Researcher: The target is a DUF1292 domain-containing protein from Veillonella montpellierensis, and the binder is a nanobody. Residues are numbered sequentially along each chain, not by an antibody scheme.
Target sequence: MSAEELDMEYPVVQFDTEDGIVEFIEFRTVTYNDMEYAVLIPTEDVHNDEPAIMICRKDQEDGEDIYVEPTEEEFNAVADLVMAEYGEDL
Starting nanobody: EVQLVESGGGLVQPGGSLRLSCAASGFTISTYRMAWFRQAPGKEREFVAESREGDLFYYGASVVGRFTMSRDDSKNTVYLQMNSLRAEDTAVYYCAATEESLRGSEMKYWGQGTLVTVSS

Folding the sequences together gives this model.
């Protein structure tokens, strides 16, 4: 999948860090225990054969999506679901 | 002098768990990109996990959900918790570090490696 196809198909998520803005694409989402989790791929990795993967929980705050670090239990369970459903795409 | 010293490798059965440690000296890990790589016999070195910006942890697809990286700034140490181990996880595991913030830049410092063997 080319970088142009990724940009057209997936939302871009930005995190404000001490070193500036870090950008990800939101590649997929999964549901676990009635919570939604995002599979994020760094935009600088879109051309890599083996991109890095980050998983966040999507919480709601005043009607807006916020991205938070999952607990270890959430991370392990969600990652299993992601690999079962989308492992061929990663 | 900068040093990275891995420990915790060993022989473990499939399905088992192992926790690797990487003690850093000569620099403070909180300002560095810290990473784990592995190399199996006859294969190229493979990215495993990286800590960027402290709380941002990235994983290779082959290990996501089974391995968890963490760091303890007070001990200047990073860890790799490896669960649900498989034969294909057999490799020498390396800790690596760089002060360069650009993702994709070469790691500057490497540890000696610690061997993990997953076999019944």
């Amino acid at each position: 999948m080319s970088a142009e196809e990724l940009d057209m198909e997936y939302p871009v998520v930005q995190f404000d860090t001490e070193d500036g803005i870090v950008e990800f694409i939101e590649f997929r989402t999964v549901t676990y225990n009635d919570m939604e989790y995002a599979v994020l791929i760094p935009t600088e990795d879109v051309h890599n054969d083996e991109p890095a993967i980050m998983i966040c929980r999507k919480d709601q705050e005043d009607g807006e999506d916020i991205y938070v670090e999952p607990t270890e239990e959430e991370f392990n369970a969600v990652a299993d679901l992601v690999m079962a459903e989308y492992g061929e795409d990663l | 002098e900068v040093q990275l010293v891995e420990s915790g490798g060993g022989l473990v059965q499939p399905g088992g768990s192992l926790r690797l440690s990487c003690a850093a000296s000569g620099f403070t890990i909180s300002t560095y990109r810290m990473a784990w790589f592995r190399q199996a016999p006859g294969k190229e070195r493979e990215f495993v996990a990286e800590s960027r910006e402290g709380d941002l942890f990235y994983y290779g697809a082959s290990v996501v959900g089974r391995f968890t990286m963490s760091r303890d700034d007070s001990k200047n140490t990073v860890y790799l918790q490896m669960n649900s181990l498989r034969a294909e996880d057999t490799a020498v595991y390396y800790c690596a570090a760089t002060e360069e913030s650009l993702r994709g830049s070469e790691m500057k410092y490497w540890g000696q490696g610690t061997l993990v063997t997953v076999s019944s």
How does this starting design sit?

Modeller: Mostly on its second binding loop, CDR2, with help from the framework and CDR3. Binder Leu56 rests against target Phe15 and Met54, and binder Tyr58 covers target Phe24, Pro42 and Ala52. Next to them, binder Tyr59 packs against target Phe75 and shares a backbone-to-backbone hydrogen bond with target Ile53. Framework residues Phe47 and Val64 extend the greasy contact, to target Ala52 and to Phe75 and Met83.

Charge frames that core. Binder Arg52 forms a salt bridge with target Glu44, and Arg103 in CDR3 forms one with target Asp45. Less comfortably, binder Glu46 lies near target Glu50, and binder Glu53 near target Asp19, acid facing acid.

Structures and outcomes here are all computed; no laboratory measurement of affinity supports them.

Researcher: The first round changes three CDR2 residues: Glu53Leu/Phe57Val/Tyr58Arg. How does predicted binding shift, if at all?

Modeller: It shifts downward in the prediction, so the starting design stays the template. Glu53 touches target Thr17 and Asp19, Phe57 only grazes Ile53, Met54 and Glu69, and Tyr58 covers Phe24, Pro42 and Ala52. The variant has no reliably predicted placement, so its new contacts can't be read. A likely factor is Tyr58Arg, which puts a charged chain where an aromatic ring met a greasy surface.

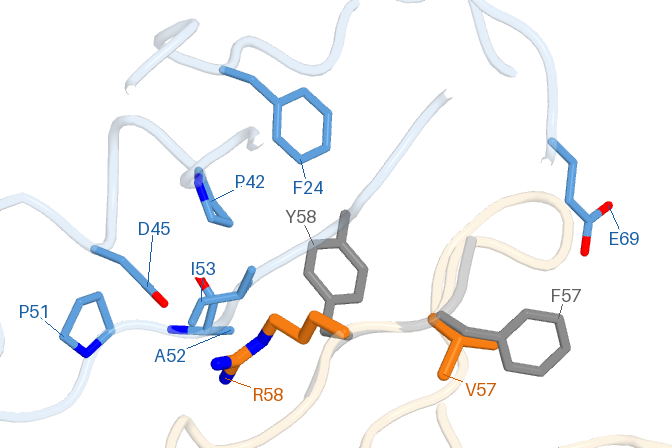
Tyr58Arg and Phe57Val laid onto the earlier design's pose, old side chains gray, new ones orange, and target residues including Phe24, Pro42 and Ala52 blue. In every panel, a dashed line is a polar contact in that particular model; only those that persist from model to model count as bonds in the text.

Researcher: Next, Tyr59His in CDR2 with Ser101Tyr in CDR3. Would that leave the binder binding any differently from the template?

Modeller: Yes, more weakly, by prediction; the template is unchanged. Tyr59 holds the backbone bond to target Ile53 and lies on Phe75, while Ser101 makes only marginal contact with Asp19. No trustworthy interface emerges for the variant. Histidine is smaller and more polar than tyrosine, so it probably covers Phe75 less well, though the tyrosine added at 101 could also contribute.

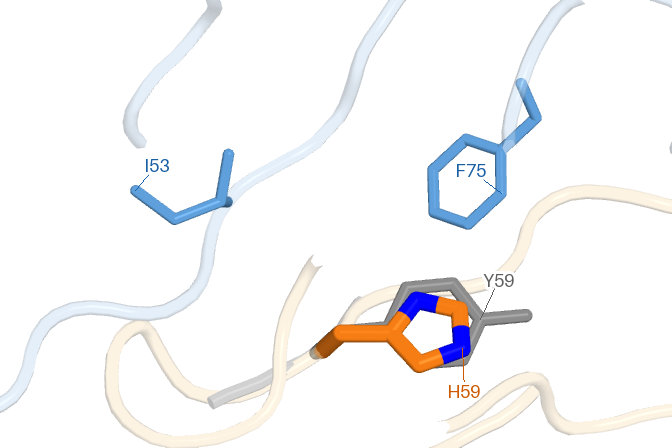
Tyr59His, with target residues Ile53 and Phe75.

Researcher: Does Leu56Phe/Phe57Trp/Tyr59Leu reduce the predicted affinity?

Modeller: Yes, the prediction is that it reduces it, and the template stands. Leu56 packs on target Phe15 and Met54, Phe57 sits at the edge near Glu69, and Tyr59 covers Phe75. All three replacements are hydrophobic, yet the model can't place the variant with confidence. Greasiness alone therefore seems insufficient; the altered sizes and shapes may be the trouble, but the round doesn't say at which position.

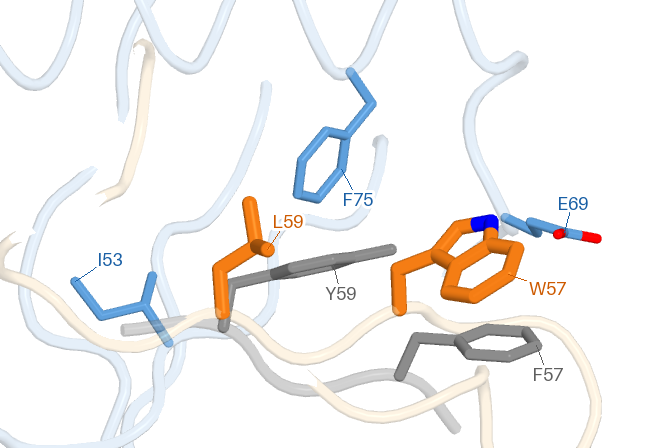
Tyr59Leu and Phe57Trp, with target residues Ile53, Glu69 and Phe75.

Researcher: What is the predicted outcome of Leu56Met/Phe57Ser/Tyr58Arg?

Modeller: A reduction, so nothing is carried forward. Leu56Met is a mild swap of one hydrophobic chain for another against target Phe15 and Met54. Phe57Ser removes a ring that has little contact to lose. Tyr58Arg again brings charge to the patch formed by Phe24, Pro42 and Ala52, and it is the most plausible culprit. That remains an inference, since the variant's own contacts are not resolved.

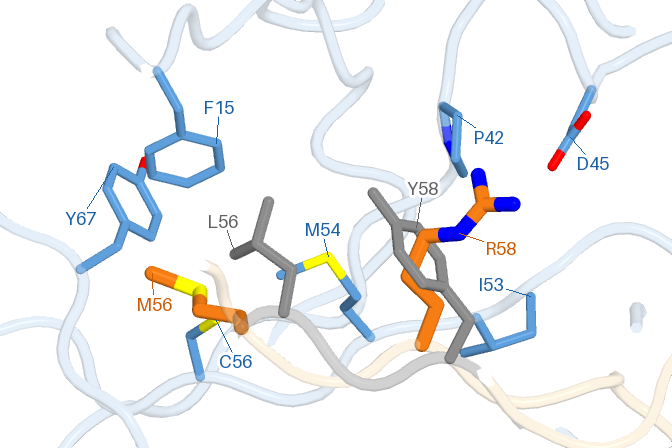
Tyr58Arg and Leu56Met, with target residues including Phe15, Pro42, Ile53 and Met54.

Researcher: Is Leu56Trp/Tyr59Arg deleterious to binding?

Modeller: Yes, deleterious according to the prediction; the template keeps both original residues. Leu56 touches target Phe15 and Met54, and Tyr59 lies on Phe75. The pair puts a much bulkier ring at 56 and a charged chain at 59, and the modelled complex loses its definition. Placing arginine against Phe75 probably costs the greasy contact that tyrosine supplies, but the tryptophan may share the blame.

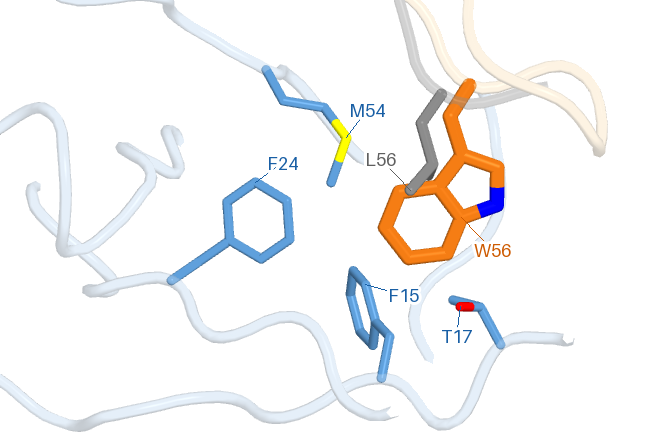
Leu56Trp, with target residues Phe15, Thr17, Phe24 and Met54.

Researcher: Consider Arg52Lys/Leu56Tyr/Ser101Thr. Does predicted binding shift?

Modeller: It shifts downward, and the template remains as it was. Arg52 forms the salt bridge with target Glu44, Leu56 packs on Phe15 and Met54, and Ser101 has only slight contact with Asp19. Lysine keeps the positive charge, so charge alone doesn't account for the result. Tyrosine is larger and more polar than leucine, which may suit the greasy contact at 56 less well. With no dependable pose, that stays tentative.

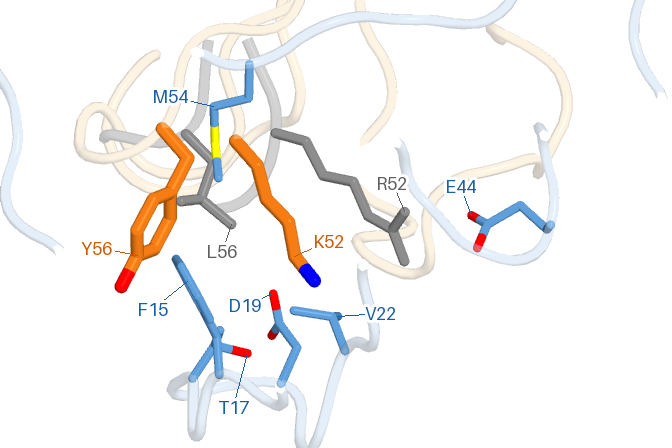
Leu56Tyr and Arg52Lys, with target residues including Phe15, Asp19, Glu44 and Met54.

Researcher: Would Leu56Gly/Tyr58Phe/Arg103Ser bind any differently from the template?

Modeller: Yes, more weakly in the prediction, so all three are dropped. Glycine removes the whole side chain that meets target Phe15 and Met54. Phenylalanine keeps the ring facing Phe24, Pro42 and Ala52, losing only a hydroxyl. Serine gives up the charge that lets Arg103 pair with target Asp45. The emptied position 56 is a reasonable suspect, but the round doesn't separate it from the others, and the variant's interface is unclear.

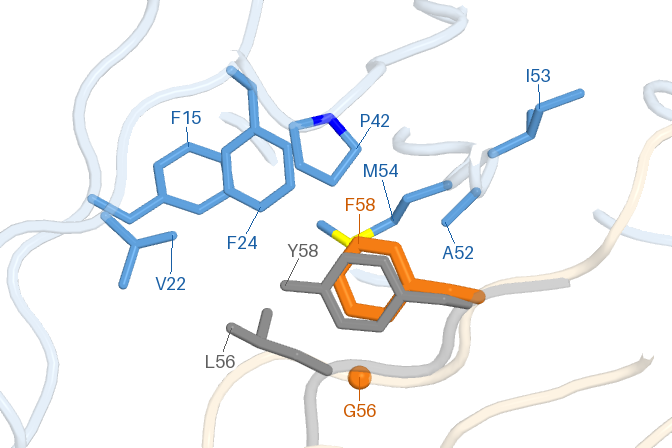
Tyr58Phe and Leu56Gly, with target residues including Phe15, Phe24, Pro42 and Met54.

Researcher: Does Arg52Thr/Leu56Asp reduce the predicted affinity?

Modeller: Yes, it is expected to reduce it; the template doesn't move. Arg52 pairs with target Glu44, and threonine has no charge to do so. Leu56 faces Phe15 and Met54, where aspartate offers a charged group in place of a greasy one. Either loss could plausibly weaken the interface, and the two can't be told apart here. The prediction finds no settled arrangement for the pair.

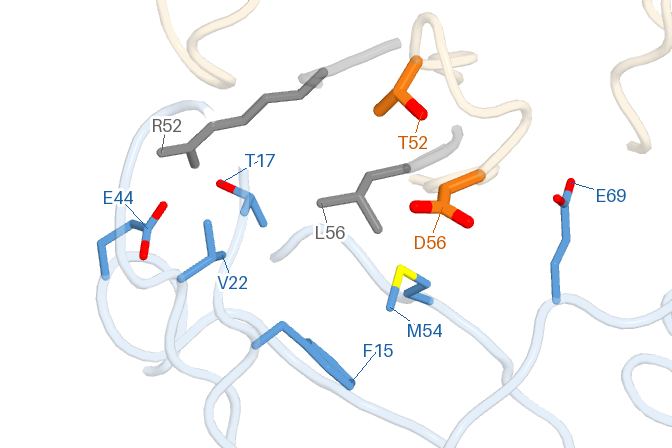
Leu56Asp and Arg52Thr, with target residues including Phe15, Glu44, Met54 and Glu69.

Researcher: And Glu53Tyr/Leu56Tyr/Tyr59Phe? What is the predicted outcome?

Modeller: A reduction, with the template retained. Glu53Tyr takes away an acid lying close to target Asp19, which might sound helpful. Leu56Tyr alters the contact with Phe15 and Met54, and Tyr59Phe removes just a hydroxyl from the ring over Phe75. The known contacts don't show which change matters, and the variant's are too uncertain to help. Relieving one acid-acid approach is evidently not enough to rescue this combination.

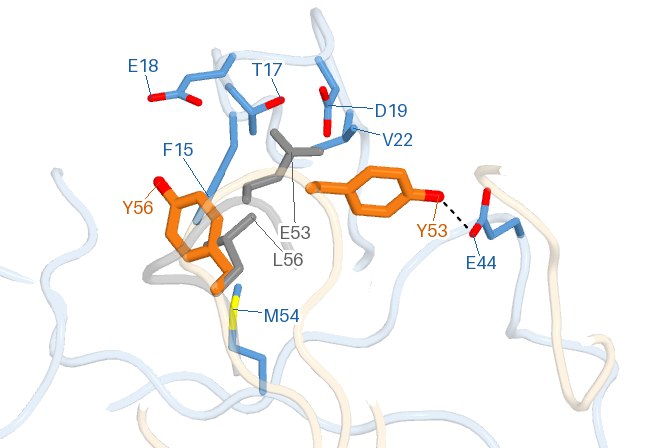
Glu53Tyr and Leu56Tyr, with target residues including Phe15, Thr17, Asp19 and Met54.

Researcher: Is Leu56Met/Tyr59Asp/Ser101Leu deleterious?

Modeller: Yes, the prediction calls it deleterious, and the template is kept. Methionine at 56 is still hydrophobic, and Ser101 has little contact with target Asp19 to begin with. Tyr59Asp is the harshest change: a short, charged chain replaces the aromatic ring over target Phe75. That probably explains part of the loss, although the three are not tested separately and no clear pose supports the reading.

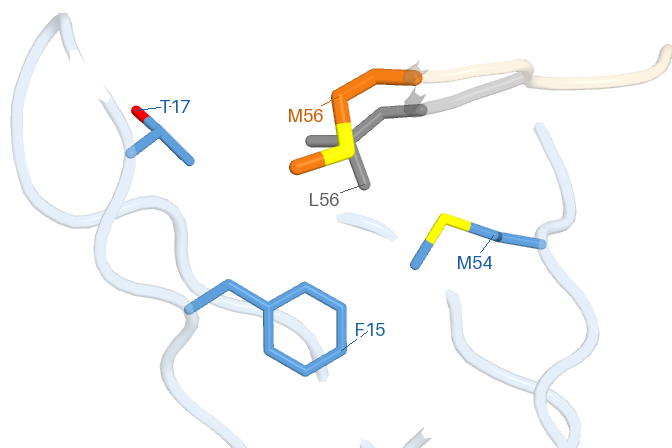
Leu56Met laid onto the earlier design's pose, with target residues Phe15, Thr17 and Met54.

Researcher: How does predicted binding shift with Arg52Tyr/Asp55Gly/Arg103Pro?

Modeller: Downward, leaving the template intact. Arg52 and Arg103 form salt bridges with target Glu44 and Asp45 respectively; Asp55 has no lasting contact with the target. Tyrosine and proline are both uncharged, so the likely cost is the loss of positive charge beside those two acids. Which arginine matters more is unknown, and the variant's contacts can't be trusted enough to decide.

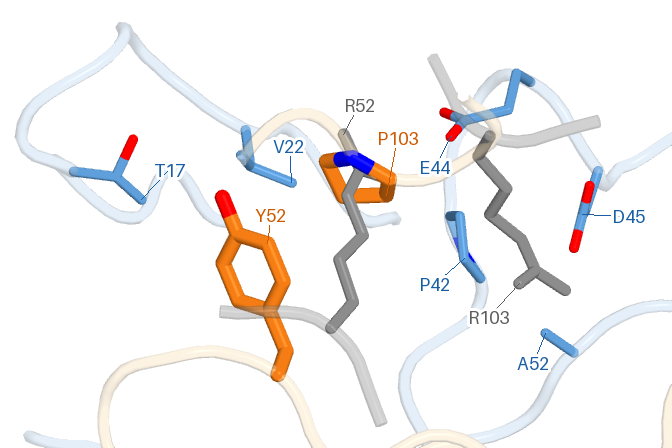
Arg103Pro and Arg52Tyr, with target residues including Pro42, Glu44, Asp45 and Ala52.

Researcher: Would Leu56His/Phe57Met/Ser101Tyr leave the binder any different from the template?

Modeller: Yes, it is predicted to bind more weakly, and the substitutions are set aside. Histidine is more polar than the leucine packed on target Phe15 and Met54, so a poorer greasy contact there is a fair inference. Phe57 and Ser101 have only light contacts, near Glu69 and Asp19, but changes there could still disturb the loops. Again the computed interface is not well defined.

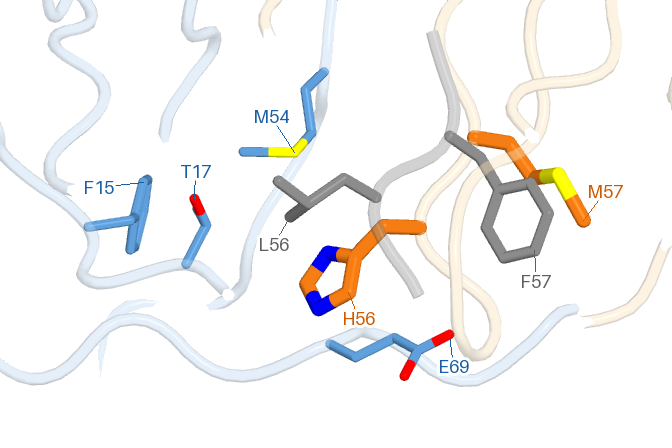
Leu56His and Phe57Met, with target residues Phe15, Thr17, Met54 and Glu69.

Researcher: Take Glu53Asp/Gly54Arg in CDR2 with Glu100Arg in CDR3. Does this reduce the predicted affinity?

Modeller: No, it is predicted to raise it, by a large margin. All three become part of the template. Gly54 and Glu100 had no steady contact; now Arg54 forms salt bridges with target Glu18 and Asp19, plus a hydrogen bond from its backbone to Asp19, and Arg100 forms a salt bridge with Asp19. Asp53 still packs on Asp19 but drops Thr17.

Nearby, Arg52 adds a salt bridge with target Asp45, and Asp55 touches Thr17 and bonds to the backbone of Glu18, while Arg103 no longer packs on Glu44. The likely reason for the gain is positive charge meeting an acidic patch, though the two arginines arrive together.

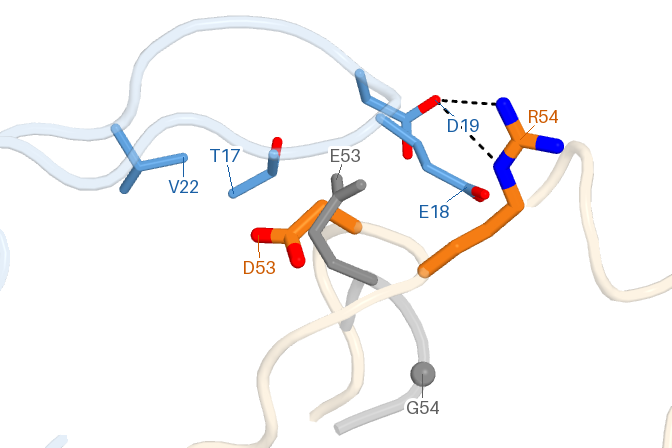
Glu53Asp and Gly54Arg, with target residues Thr17, Glu18, Asp19 and Val22.

Researcher: On that template, what is the predicted outcome of Thr28Ser in CDR1 with Arg103Gly in CDR3?

Modeller: An improvement, and both are carried forward. Neither position has a steady target contact before or after; Arg103 had already lost its earlier role. Elsewhere, Asp53 regains contact with target Thr17, and Arg54 packs on Asp19 and bonds to the backbone of Glu18. Those shifts accompany the gain, but direct contacts at 28 and 103 don't explain it, nor does the round show which substitution helps.

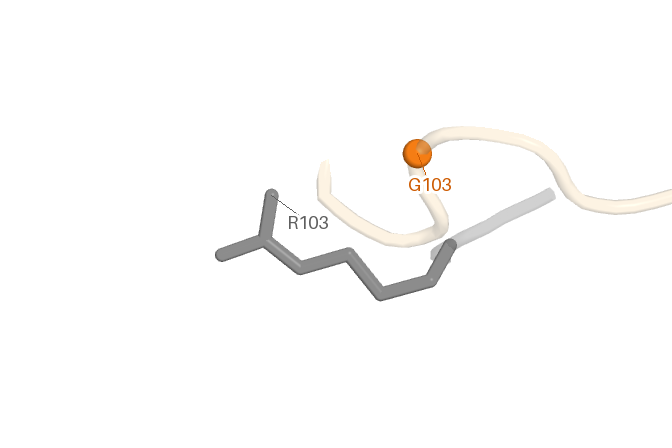
Arg103Gly, with no target residue close enough to be drawn.

Researcher: Is Asp55His/Leu56Trp deleterious to this template?

Modeller: Yes, deleterious by prediction, so Asp55 and Leu56 stay. This time the variant's contacts are readable. Asp55 packs on target Thr17 and Glu18 and bonds to the backbone of Glu18, despite the like charge nearby; His55 keeps no steady contact. Trp56 still meets Phe15 and Met54 and reaches Cys56 and Glu69, but gives up Thr17 and Phe24. Arg54 also loses its bond to the Glu18 backbone and its packing on Asp19. The lost contacts probably outweigh the new ones.

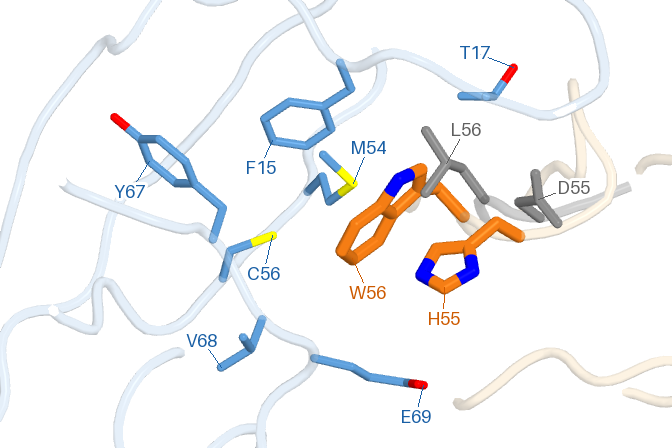
Leu56Trp and Asp55His, with target residues including Phe15, Met54, Cys56 and Glu69.

Researcher: Now Asp53Glu/Arg54Gly/Tyr58Phe, which returns 53 and 54 to their starting residues. Any shift in predicted binding?

Modeller: It shifts upward, and the template takes on all three. On contacts alone this is surprising. Gly54 keeps the backbone hydrogen bond to target Asp19 but loses Arg54's salt bridges with Glu18 and Asp19. Glu53 still packs on Asp19 but now lies near Glu44, another acid. Asp55 loses its contacts with Thr17 and Glu18 and sits close to Asp19.

Phe58 keeps target Phe24, Pro42, Ala52 and Met54 and adds Ile53. Dropping a polar hydroxyl among mostly greasy neighbours may help, but the round doesn't isolate that effect.

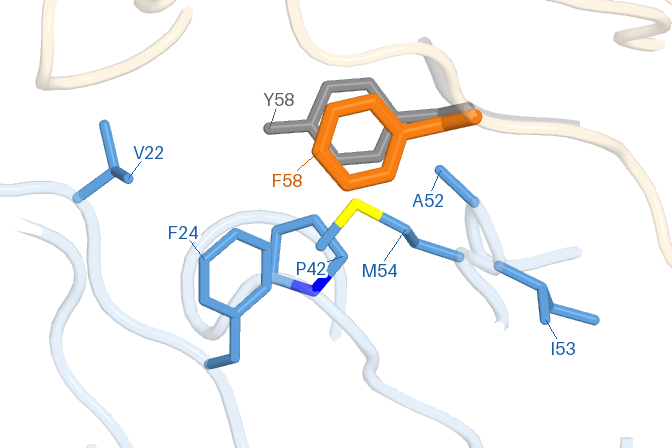
Tyr58Phe, with target residues including Phe24, Pro42, Ala52, Ile53 and Met54.

Researcher: Would Tyr59Met/Gly104Gln bind any differently from the new template?

Modeller: Yes, far more weakly in the prediction; the template holds. Tyr59 still has its backbone bond to target Ile53 and its contact with Phe75, while Gly104 just brushes Glu44. Methionine is hydrophobic but not aromatic, so it may replace the ring poorly. Glutamine also adds bulk where there was none, and the modelled complex is too uncertain to apportion the loss.

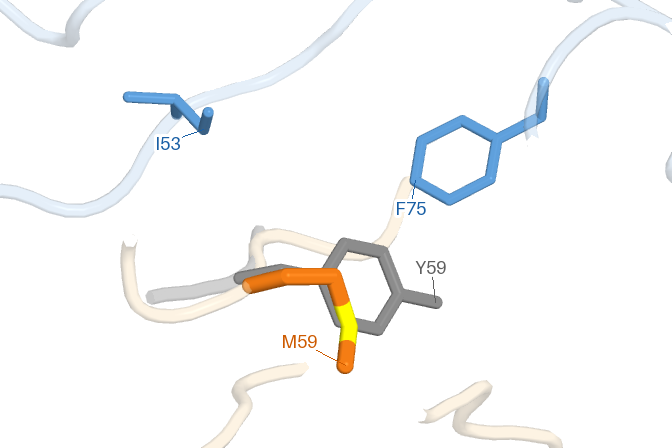
Tyr59Met, with target residues Ile53 and Phe75.

Researcher: Does Arg52Lys/Leu56Ile/Gly104Ala reduce the predicted affinity?

Modeller: Yes, it is predicted to reduce it greatly, and none of the three is kept. Arg52 bridges target Glu44 and Asp45, Leu56 packs on Phe24 and Met54, and Gly104 barely reaches Glu44. Each replacement looks conservative: charge kept, greasiness kept, one small residue for another. The contacts don't explain so large a fall, and no reliable pose fills the gap.

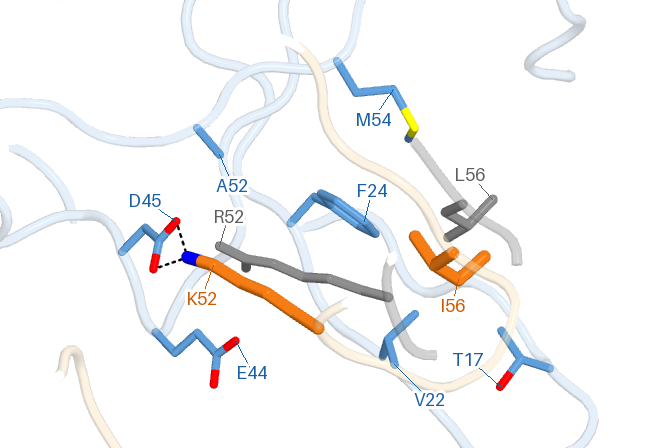
Leu56Ile and Arg52Lys, with target residues including Phe24, Glu44, Asp45 and Met54.

Researcher: What is the predicted outcome of Tyr59Trp with Leu102Phe in CDR3?

Modeller: A large reduction, so the template is unchanged. Tyr59 packs on target Phe75, and Leu102 lightly touches the stretch from Asp19 to Val22. Both replacements are bigger and still hydrophobic, so crowding is a possible cause. Without a dependable variant pose, it can't be assigned to either position.

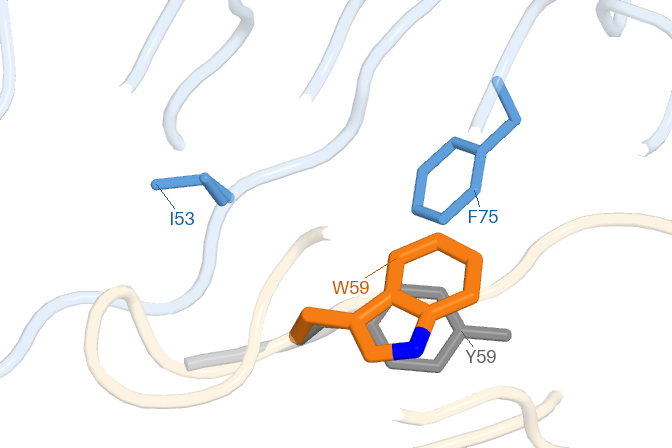
Tyr59Trp, with target residues Ile53 and Phe75.

Researcher: Which design is the overall best, then?

Modeller: The template from the Asp53Glu/Arg54Gly/Tyr58Phe round, predicted to bind far better than the start. Its net differences from the start are Thr28Ser, Tyr58Phe, Glu100Arg and Arg103Gly.
Best nanobody: EVQLVESGGGLVQPGGSLRLSCAASGFSISTYRMAWFRQAPGKEREFVAESREGDLFFYGASVVGRFTMSRDDSKNTVYLQMNSLRAEDTAVYYCAATERSLGGSEMKYWGQGTLVTVSS

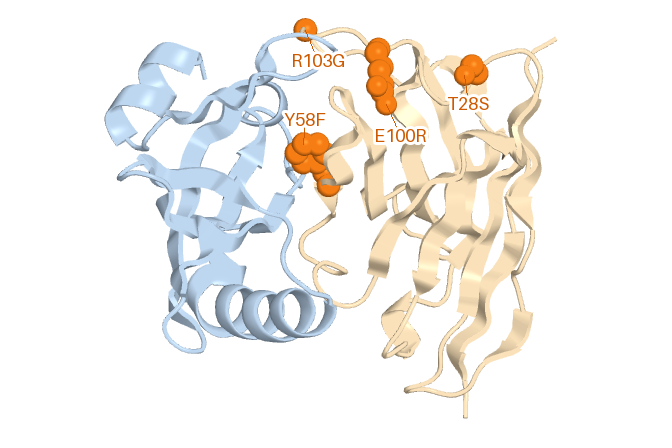
The whole final complex, target pale blue and binder pale orange, with side chains that differ from the start as orange spheres.

Researcher: What does this target want from a binder?

Modeller: The predictions favor a greasy core with positive charge at its acidic edge. At 58, they favor an aromatic ring over target Phe24, Pro42 and Ala52. Phenylalanine is in the best design, although it also appeared in a losing combination; both rounds with arginine there lost.

Keep Leu56 and Tyr59. Every replacement tried at either position lost, including hydrophobic ones, but always alongside other changes. Leu56 packs on Phe24 and Met54 in the best design, while Tyr59 covers Phe75 and holds the backbone bond to Ile53. Framework Phe47, Ala61 and Val64 complete the greasy contact and were never varied.

For charge, keep Arg52 facing target Glu44 and Asp45; even lysine appeared only in losing combinations. Arg100 is favored opposite Asp19, and Arg33 adds a predicted salt bridge with Glu44. Arg54 came in with a large gain, yet the best design has glycine there, so more salt bridges don't guarantee better predicted binding. Arg103 is also dispensable in the improved setting, where glycine was accepted.

Be cautious at the lightly touching positions too: the changes tried at Phe57, Ser101, Leu102 and Gly104 all fell in losing rounds, though none was tested alone. At 53, the acids stayed in the winning designs, while leucine and tyrosine appeared only in losing ones. Above all, avoid putting charge into the greasy core or stripping it from Arg52, and test substitutions singly where the cause is still unclear.